The surface covered by the binder was a stretch of β-strands and adjoining loops on a DUF6795 domain-containing protein from Pseudomonadota. Valine, methionine and tyrosine side chains offered nonpolar patches there, interspersed with polar and charged groups.

Target sequence: MGVFSRLVLFSEVRGTVLKEGKSVAGAELVQKVVWSDDEDKNPTRHTKTDENGTFAFPAIESSAGLLRLIPAQPTIQQTIVIRYEGVEYMAWMHGKGSYAANTELDGRPIKLICELTRQPDYEGKHYGICRVV

Starting minibinder, 69 residues: NPGDPNDPNRLRMTPEVEKDLRRSHRAFQKEMKAAVASGEIAADSEEAYTEASREFLRQMVARALKKQQ

Computed backbone of the complex, before any changes:
Amino acid sequence: MGVFSRLVLFSEVRGTVLKEGKSVAGAELVQKVVWSDDEDKNPTRHTKTDENGTFAFPAIESSAGLLRLIPAQPTIQQTIVIRYEGVEYMAWMHGKGSYAANTELDGRPIKLICELTRQPDYEGKHYGICRVV
Amino acid sequence: NPGDPNDPNRLRMTPEVEKDLRRSHRAFQKEMKAAVASGEIAADSEEAYTEASREFLRQMVARALKKQQ
């Protein structure tokens, strides 16, 4: 690890929120990671769906300006929650075990379809109402 | 009904649930660190990490749902 190494805590996410197959504008999404015992180092990000029901989260990175002791097995809790009309939906819950980009889906970008009427379930290594496209 | 706010199978992200998820995850981090340190799990074993992480996720969701009941 050089001084300019970046630790990806949550890879970029793009997606669409639907309700009964129709785009949902104005739904709030909250993205969180739990990585450090220091709460100030566990970021939270907010976004909303646009008029087409689409959203994006840029990657969450930690910049290690110096070499640091990195645990042999990274464990990063990732969540995305959708809130719409007073209801919260678990969109994504996953344990990321690597600081490399896109390891959540074995190298594929995270692209989601989140149907609010869907029961949450497991899809491979993640849990929630969203399916990978 | 997944759209019903009172659906008992829908996980709500209250402050209590968030605190419990964070606490549970910190316990999982300690368990994984110990398993690697003892040699029970090799540091680069994708299969062992994947199964442990999936099982932990299942347990965490189940516990959170039970608490919100």
């Amino acid at each position: 690890m050089g001084v300019f190494s970046r630790l990806v805590l949550f890879s970029e996410v793009r997606g669409t929120v639907l309700k009964e197959g129709k785009s949902v504008a104005g739904a709030e999404l909250v993205q969180k990671v739990v990585w450090s015992d220091d709460e100030d180092k566990n970021p939270t990000r907010h976004t909303k769906t646009d008029e087409n029901g689409t959203f994006a989260f840029p990657a969450i990175e930690s910049s290690a300006g110096l070499l640091r002791l990195i645990p042999a097995q990274p464990t990063i809790q990732q969540t995305i929650v959708i809130r719409y009309e007073g209801v919260e939906y678990m969109a994504w819950m996953h344990g990321k075990g690597s600081y490399a980009a896109n390891t959540e889906l074995d190298g594929r970008p995270i692209k989601l379809i989140c149907e609010l009427t869907r029961q949450p379930d497991y899809e491979g290594k993640h849990y929630g109402i969203c399916r990978v496209v | 009904n997944p759209g019903d706010p009172n659906d008992p199978n829908r996980l709500r992200m209250t402050p209590e649930v968030e605190k419990d998820l964070r606490r549970s995850h910190r316990a999982f981090q300690k368990e994984m660190k110990a398993a690697v340190a003892s040699g029970e799990i090799a540091a680069d074993s994708e299969e062992a990490y994947t199964e442990a992480s999936r099982e932990f996720l299942r347990q965490m969701v189940a516990r959170a749902l039970k608490k919100q009941q």

The binder's N-terminal loop placed M13 against target V81 and M90. Its first helix ran past target K32, V34 and T75, and its second covered target M93, Y122 and K125. All structures, and all verdicts on whether a replacement strengthened, weakened or maintained binding, came from computation rather than measurement.

The first candidate, M32Y in helix 1, was about as good a predicted binder as the start. Tyrosine rested on target T75 just as methionine had, and the starting design remained the current lead.

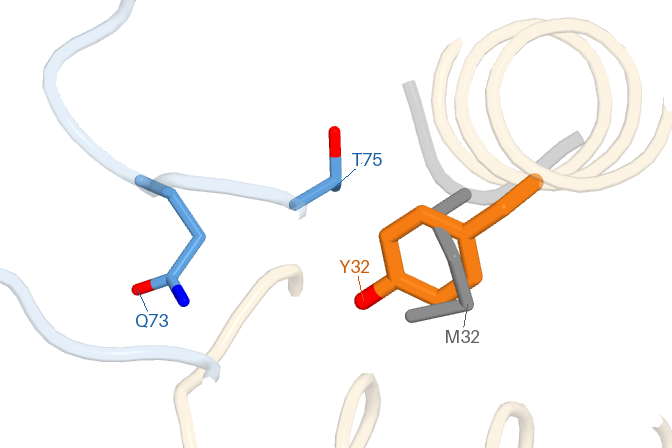
M32Y beside target Q73 and T75, with the old side chain in gray, the new one in orange and target residues in blue. Throughout, dashed lines are the polar contacts of just the one model drawn; the description keeps to bonds found in a majority of the models.

R22K/R54Q, with one replacement in each helix, gave a far better predicted binder. K22 kept the salt bridge to target E39. Where R54 had hydrogen-bonded to the backbone of target G124, Q54 bonded to target H94 and the K125 backbone. A shorter amide able to both donate and accept hydrogen bonds may have suited this site, although neither replacement was tested alone. Both entered the current lead.

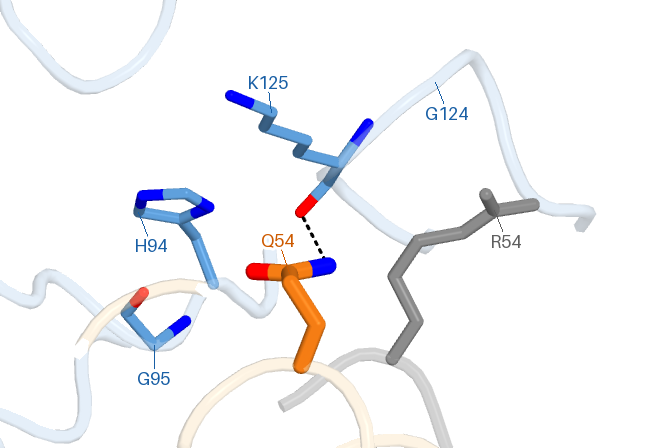
R54Q with target H94, G124 and K125.

The loop replacement M13Q made a far poorer predicted binder. Glutamine still lay against target V81 and M90, but neighboring binder residue L11 lost its contacts with target M90 and Y127. A polar amide was probably a poor substitute for methionine on this nonpolar patch.

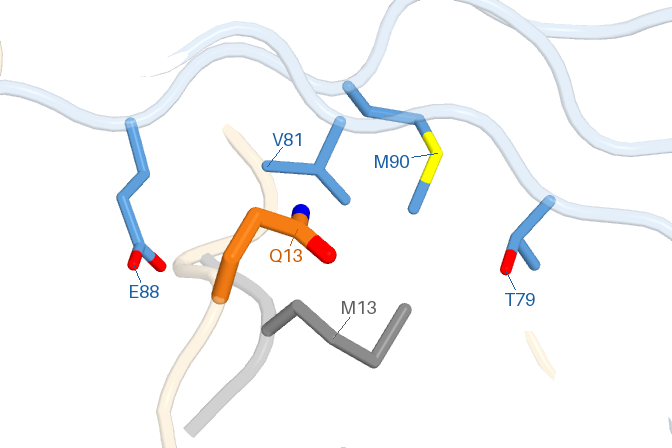
M13Q with target T79, V81 and M90.

In helix 1, E18D/F28R/Q29I also yielded a much poorer predicted binder. D18 preserved the salt bridge to target K32. However, R28 gave up the ring's packing on target T75, and I29 lacked the polar group that had hydrogen-bonded to target T75 and the W35 backbone. Either loss could have mattered.

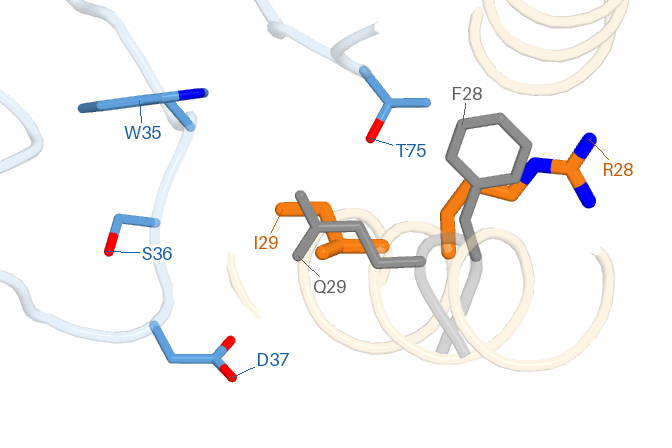
Q29I and F28R near target W35, D37 and T75.

With F56K/L57A/R58A in helix 2, the candidate was a far poorer predicted binder. It could not be placed reliably on the target, so its contacts were unknown. The alanines removed side chains that had covered target M93, H94 and Y122, a plausible cost that could not be separated from that of F56K.

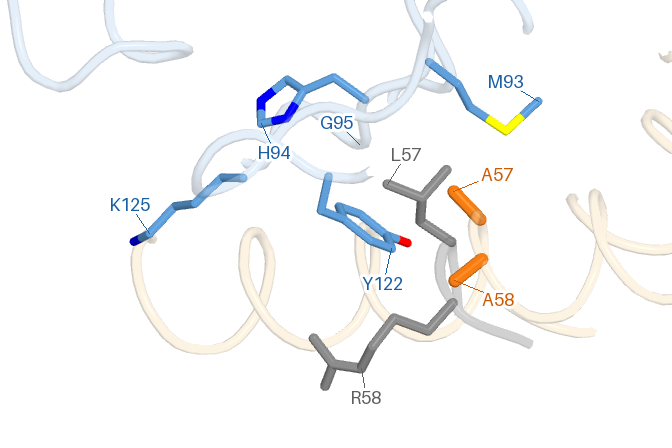
L57A and R58A with target M93, H94 and Y122.

M13R produced a much poorer predicted binder than the current lead. Arginine retained contact with target V81 but left M90 and brought its positive charge close to target K32. Repulsion probably added to the mismatch of a polar group on a nonpolar patch, already suggested by glutamine.

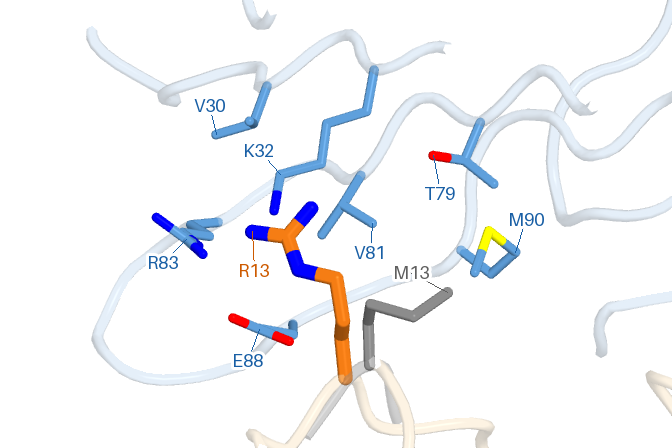
M13R among target K32, V81 and M90.

K22H/S53T, spanning both helices, was a poorer predicted binder. H22 exchanged the salt bridge to target E39 for a hydrogen bond, while T53 touched target T75 as well as G95. Weaker charge pairing or the added β-branch in a helix might have been responsible.

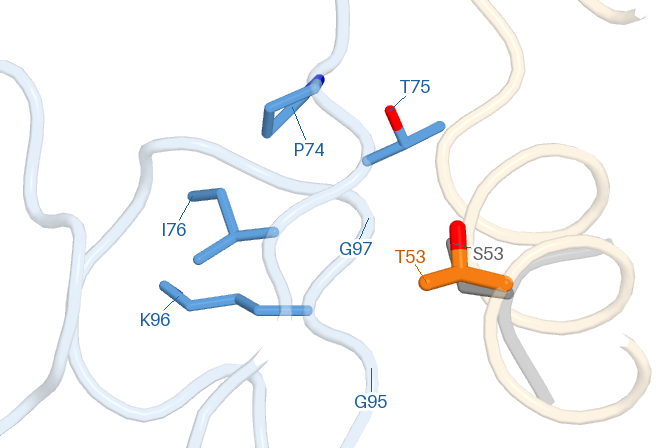
S53T beside target T75 and G95.

The helix 2 candidate L57F/V61F proved a far poorer predicted binder. Residue 57 shifted from target M93 and H94 to Q77 and G95, whereas F61 stayed on target M93 and Y127. Binder L11 lost its packing on target M90 and Y127, suggesting that the rings crowded this region.

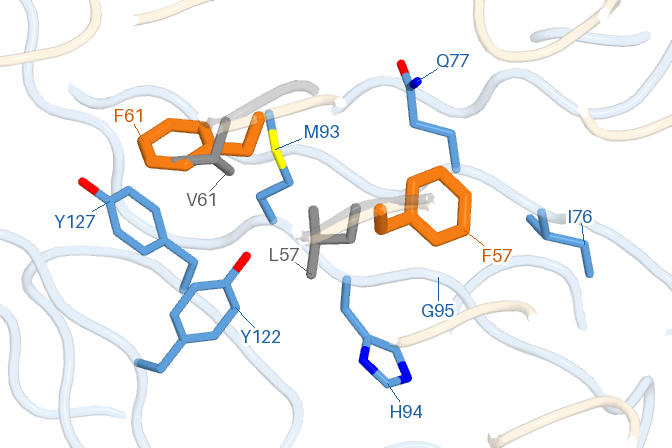
L57F and V61F with target Q77, M93, G95 and Y127.

Combining M13F/L57I gave a poorer predicted binder. Both side chains remained hydrophobic and kept their target partners, yet binder L11 and F28 lost packing. Shape therefore seemed to matter along with hydrophobicity, though the pair did not reveal at which position.

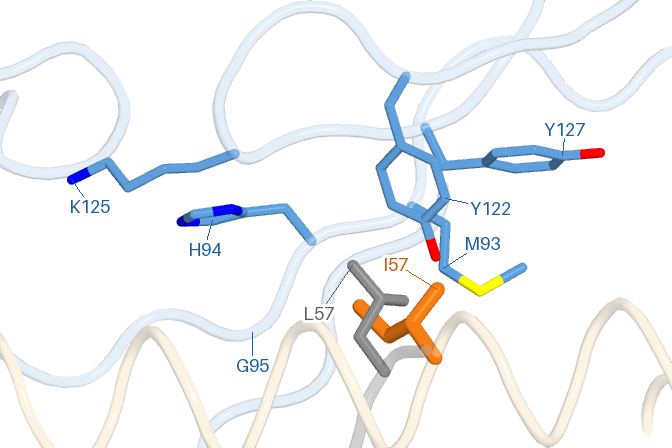
L57I next to target M93 and H94.

M32G made the design a much poorer predicted binder. Methionine had only grazed target T75 in the current lead, so the loss of that contact explained little. Because tyrosine had been tolerated earlier, a reasonable inference was that flexible glycine destabilized helix 1.

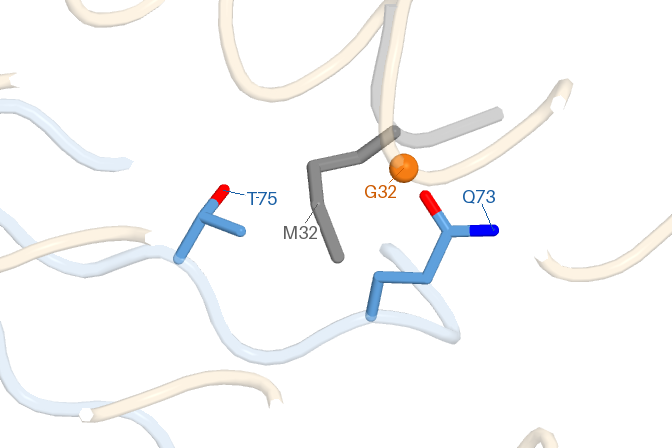
M32G near target Q73 and T75.

Q54E/V61M, in helix 2, was a far poorer predicted binder. E54 still leaned on target K125 but lacked glutamine's hydrogen bonds to that residue's backbone and to target H94. M61 reached target Y122 in addition to M93 and Y127. The lost bonds, the extra bulk or both could have been costly.

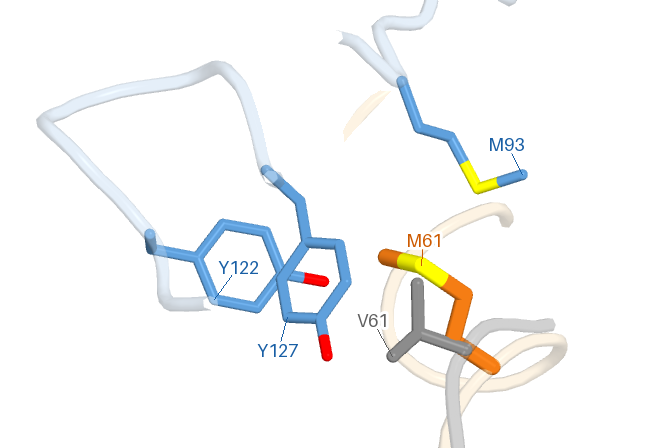
V61M with target M93, Y122 and Y127.

Earlier in the same helix, E46Y resulted in a much poorer predicted binder. Glutamate had touched target Q73 and hydrogen-bonded to S98. Tyrosine instead lay across target G97, S98 and T103 and bonded to the T103 backbone. These contacts did not clearly explain the decline, although the ring may have fitted the target's loops badly.

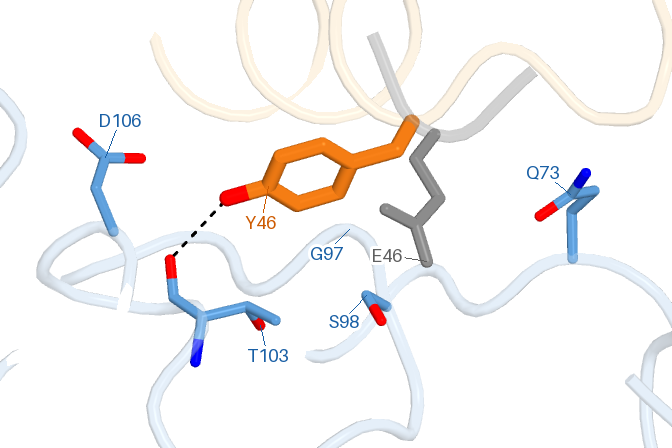
E46Y with target Q73, G97, S98 and T103.

The loop replacement R10V made a better predicted binder. Arginine's hydrogen bond to the target E88 backbone gave way to valine packing against target P120, and binder R12 took over the E88 bond. The loop thus appeared to gain a nonpolar contact without sacrificing a polar one. V10 was carried into the current lead.

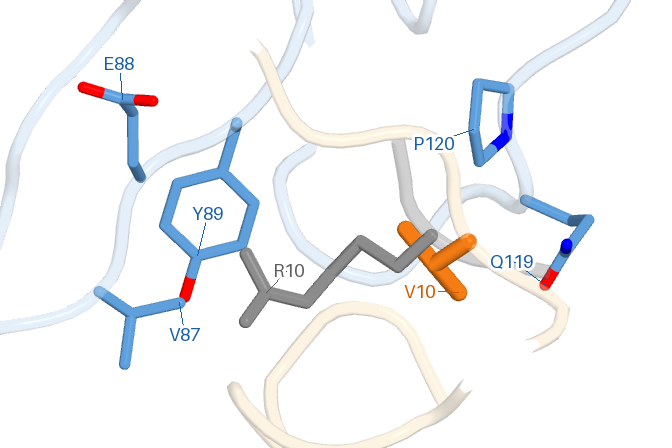
R10V near target E88 and P120.

R12F/K22I gave a far poorer predicted binder. In the loop, F12 merely brushed target E88 and made no hydrogen bond, while in helix 1, I22 touched target V34 as lysine had. Binder P2 and N9 also lost contacts with target Y89 and Q119, respectively. This pointed to a disturbed loop without excluding an effect of K22I.

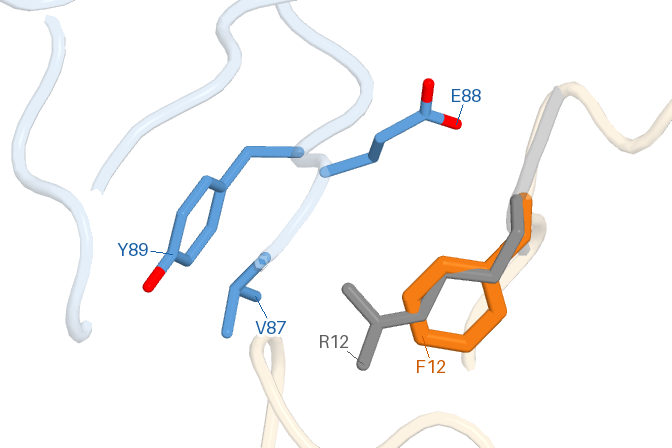
R12F beside target V87, E88 and Y89.

The candidate L21I/L57K/R58A was likewise a much poorer predicted binder. L21 had sat against target V34 and Q77, whereas I21 made only glancing contacts. K57 put a charge against target M93 and H94, and A58 still contacted target Y122. Looser packing and a partly buried charge were both possible causes.

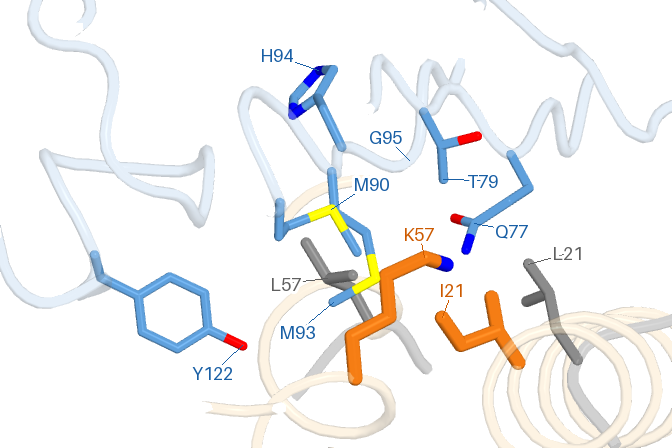
L57K and L21I with target Q77, M90, M93 and H94.

V17F/Q29K/L57T, spread over both helices, produced a better predicted binder. V17 had no stable target partner, but F17 reached target M93. K29 kept the hydrogen bond to the target W35 backbone and traded bonds to target T75 for a salt bridge with D37. T57 stayed on target M93 while adding hydrogen bonds to target Q77 and the G95 backbone. Any of these could have helped, and all three joined the current lead.

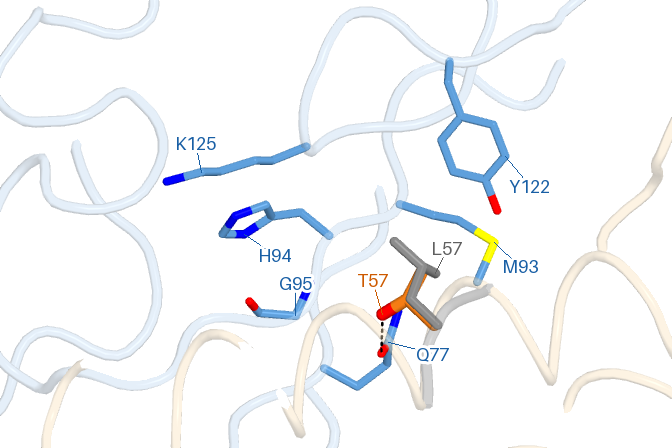
L57T with target Q77, M93 and G95.

E46R/Q54N/R58K left the design a comparable predicted binder. The three helix 2 residues still rested on target S98, K125 and Y122, respectively, so other polar side chains apparently could supply this packing. The current lead was retained.

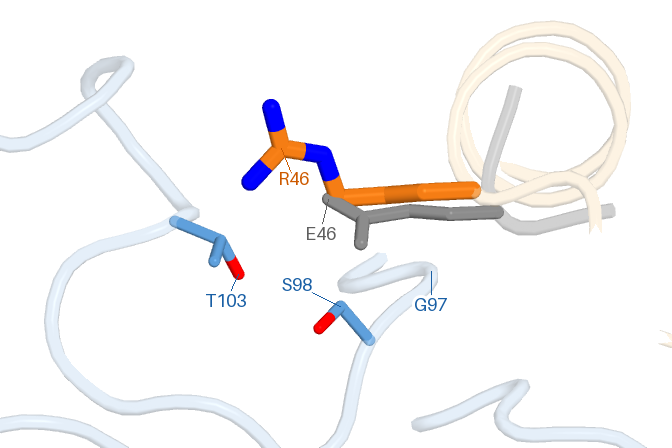
E46R near target G97, S98 and T103.

Q54E alone was neither a clearly better nor a clearly poorer predicted binder. Glutamate added a salt bridge to the existing contact with target K125, but was not carried forward. The result cast suspicion on V61M in the earlier pair, with one reservation: Q54 had made hydrogen bonds in that background that were already absent here.

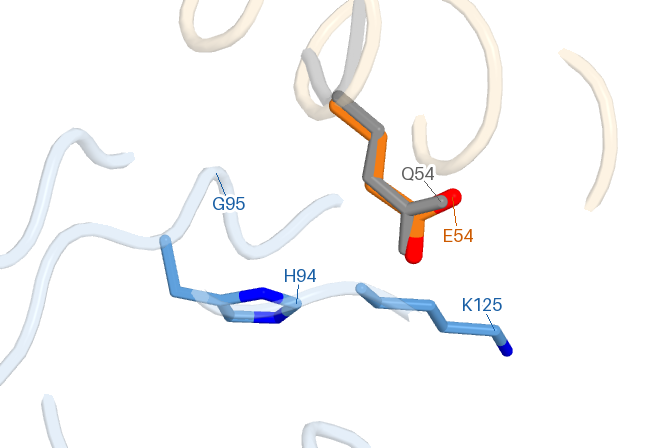
Q54E with target H94, G95 and K125.

The best design overall carried R10V/V17F/R22K/Q29K/R54Q/L57T and was a far better predicted binder than the start, with a confidently modelled interface.

Its sequence: NPGDPNDPNVLRMTPEFEKDLKRSHRAFKKEMKAAVASGEIAADSEEAYTEASQEFTRQMVARALKKQQ

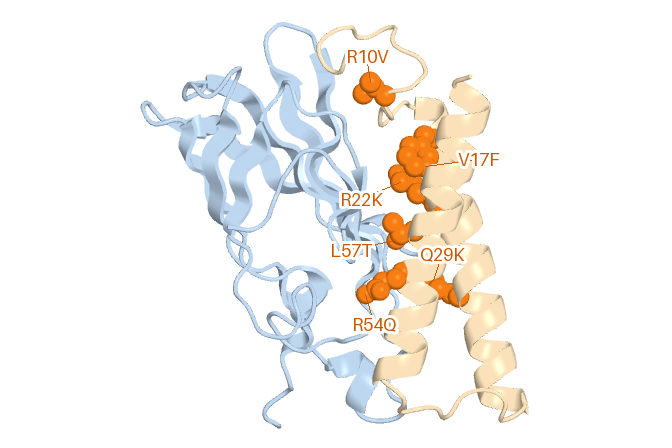
The whole final complex, with the target in pale blue, the binder in pale orange and side chains that differ from the start as orange spheres.

Against this target, the predictions favored well-fitted nonpolar side chains over the strands and an adjoining loop: binder M13 on target V81 and M90, binder L11 on target M90 and Y127, binder F17 and V61 on target M93, and binder V10 on target P120. Around these, the favored design paired binder E18, K22 and K29 with the opposite charges of target K32, E39 and D37. It also hydrogen-bonded to the target backbone through binder R12, H25 and the small polar T57. Support for F17, K22, K29, Q54 and T57 came from combined replacements, and binder positions 46, 54 and 58 accepted some other polar residues.

The predictions disfavored a polar or positive side chain at binder position 13, glycine at 32 and tyrosine at 46. Less specifically, they disfavored combinations that enlarged binder residue 61, placed a ring or a charge at 57, or removed the hydrogen bonds made by residues 12 and 29.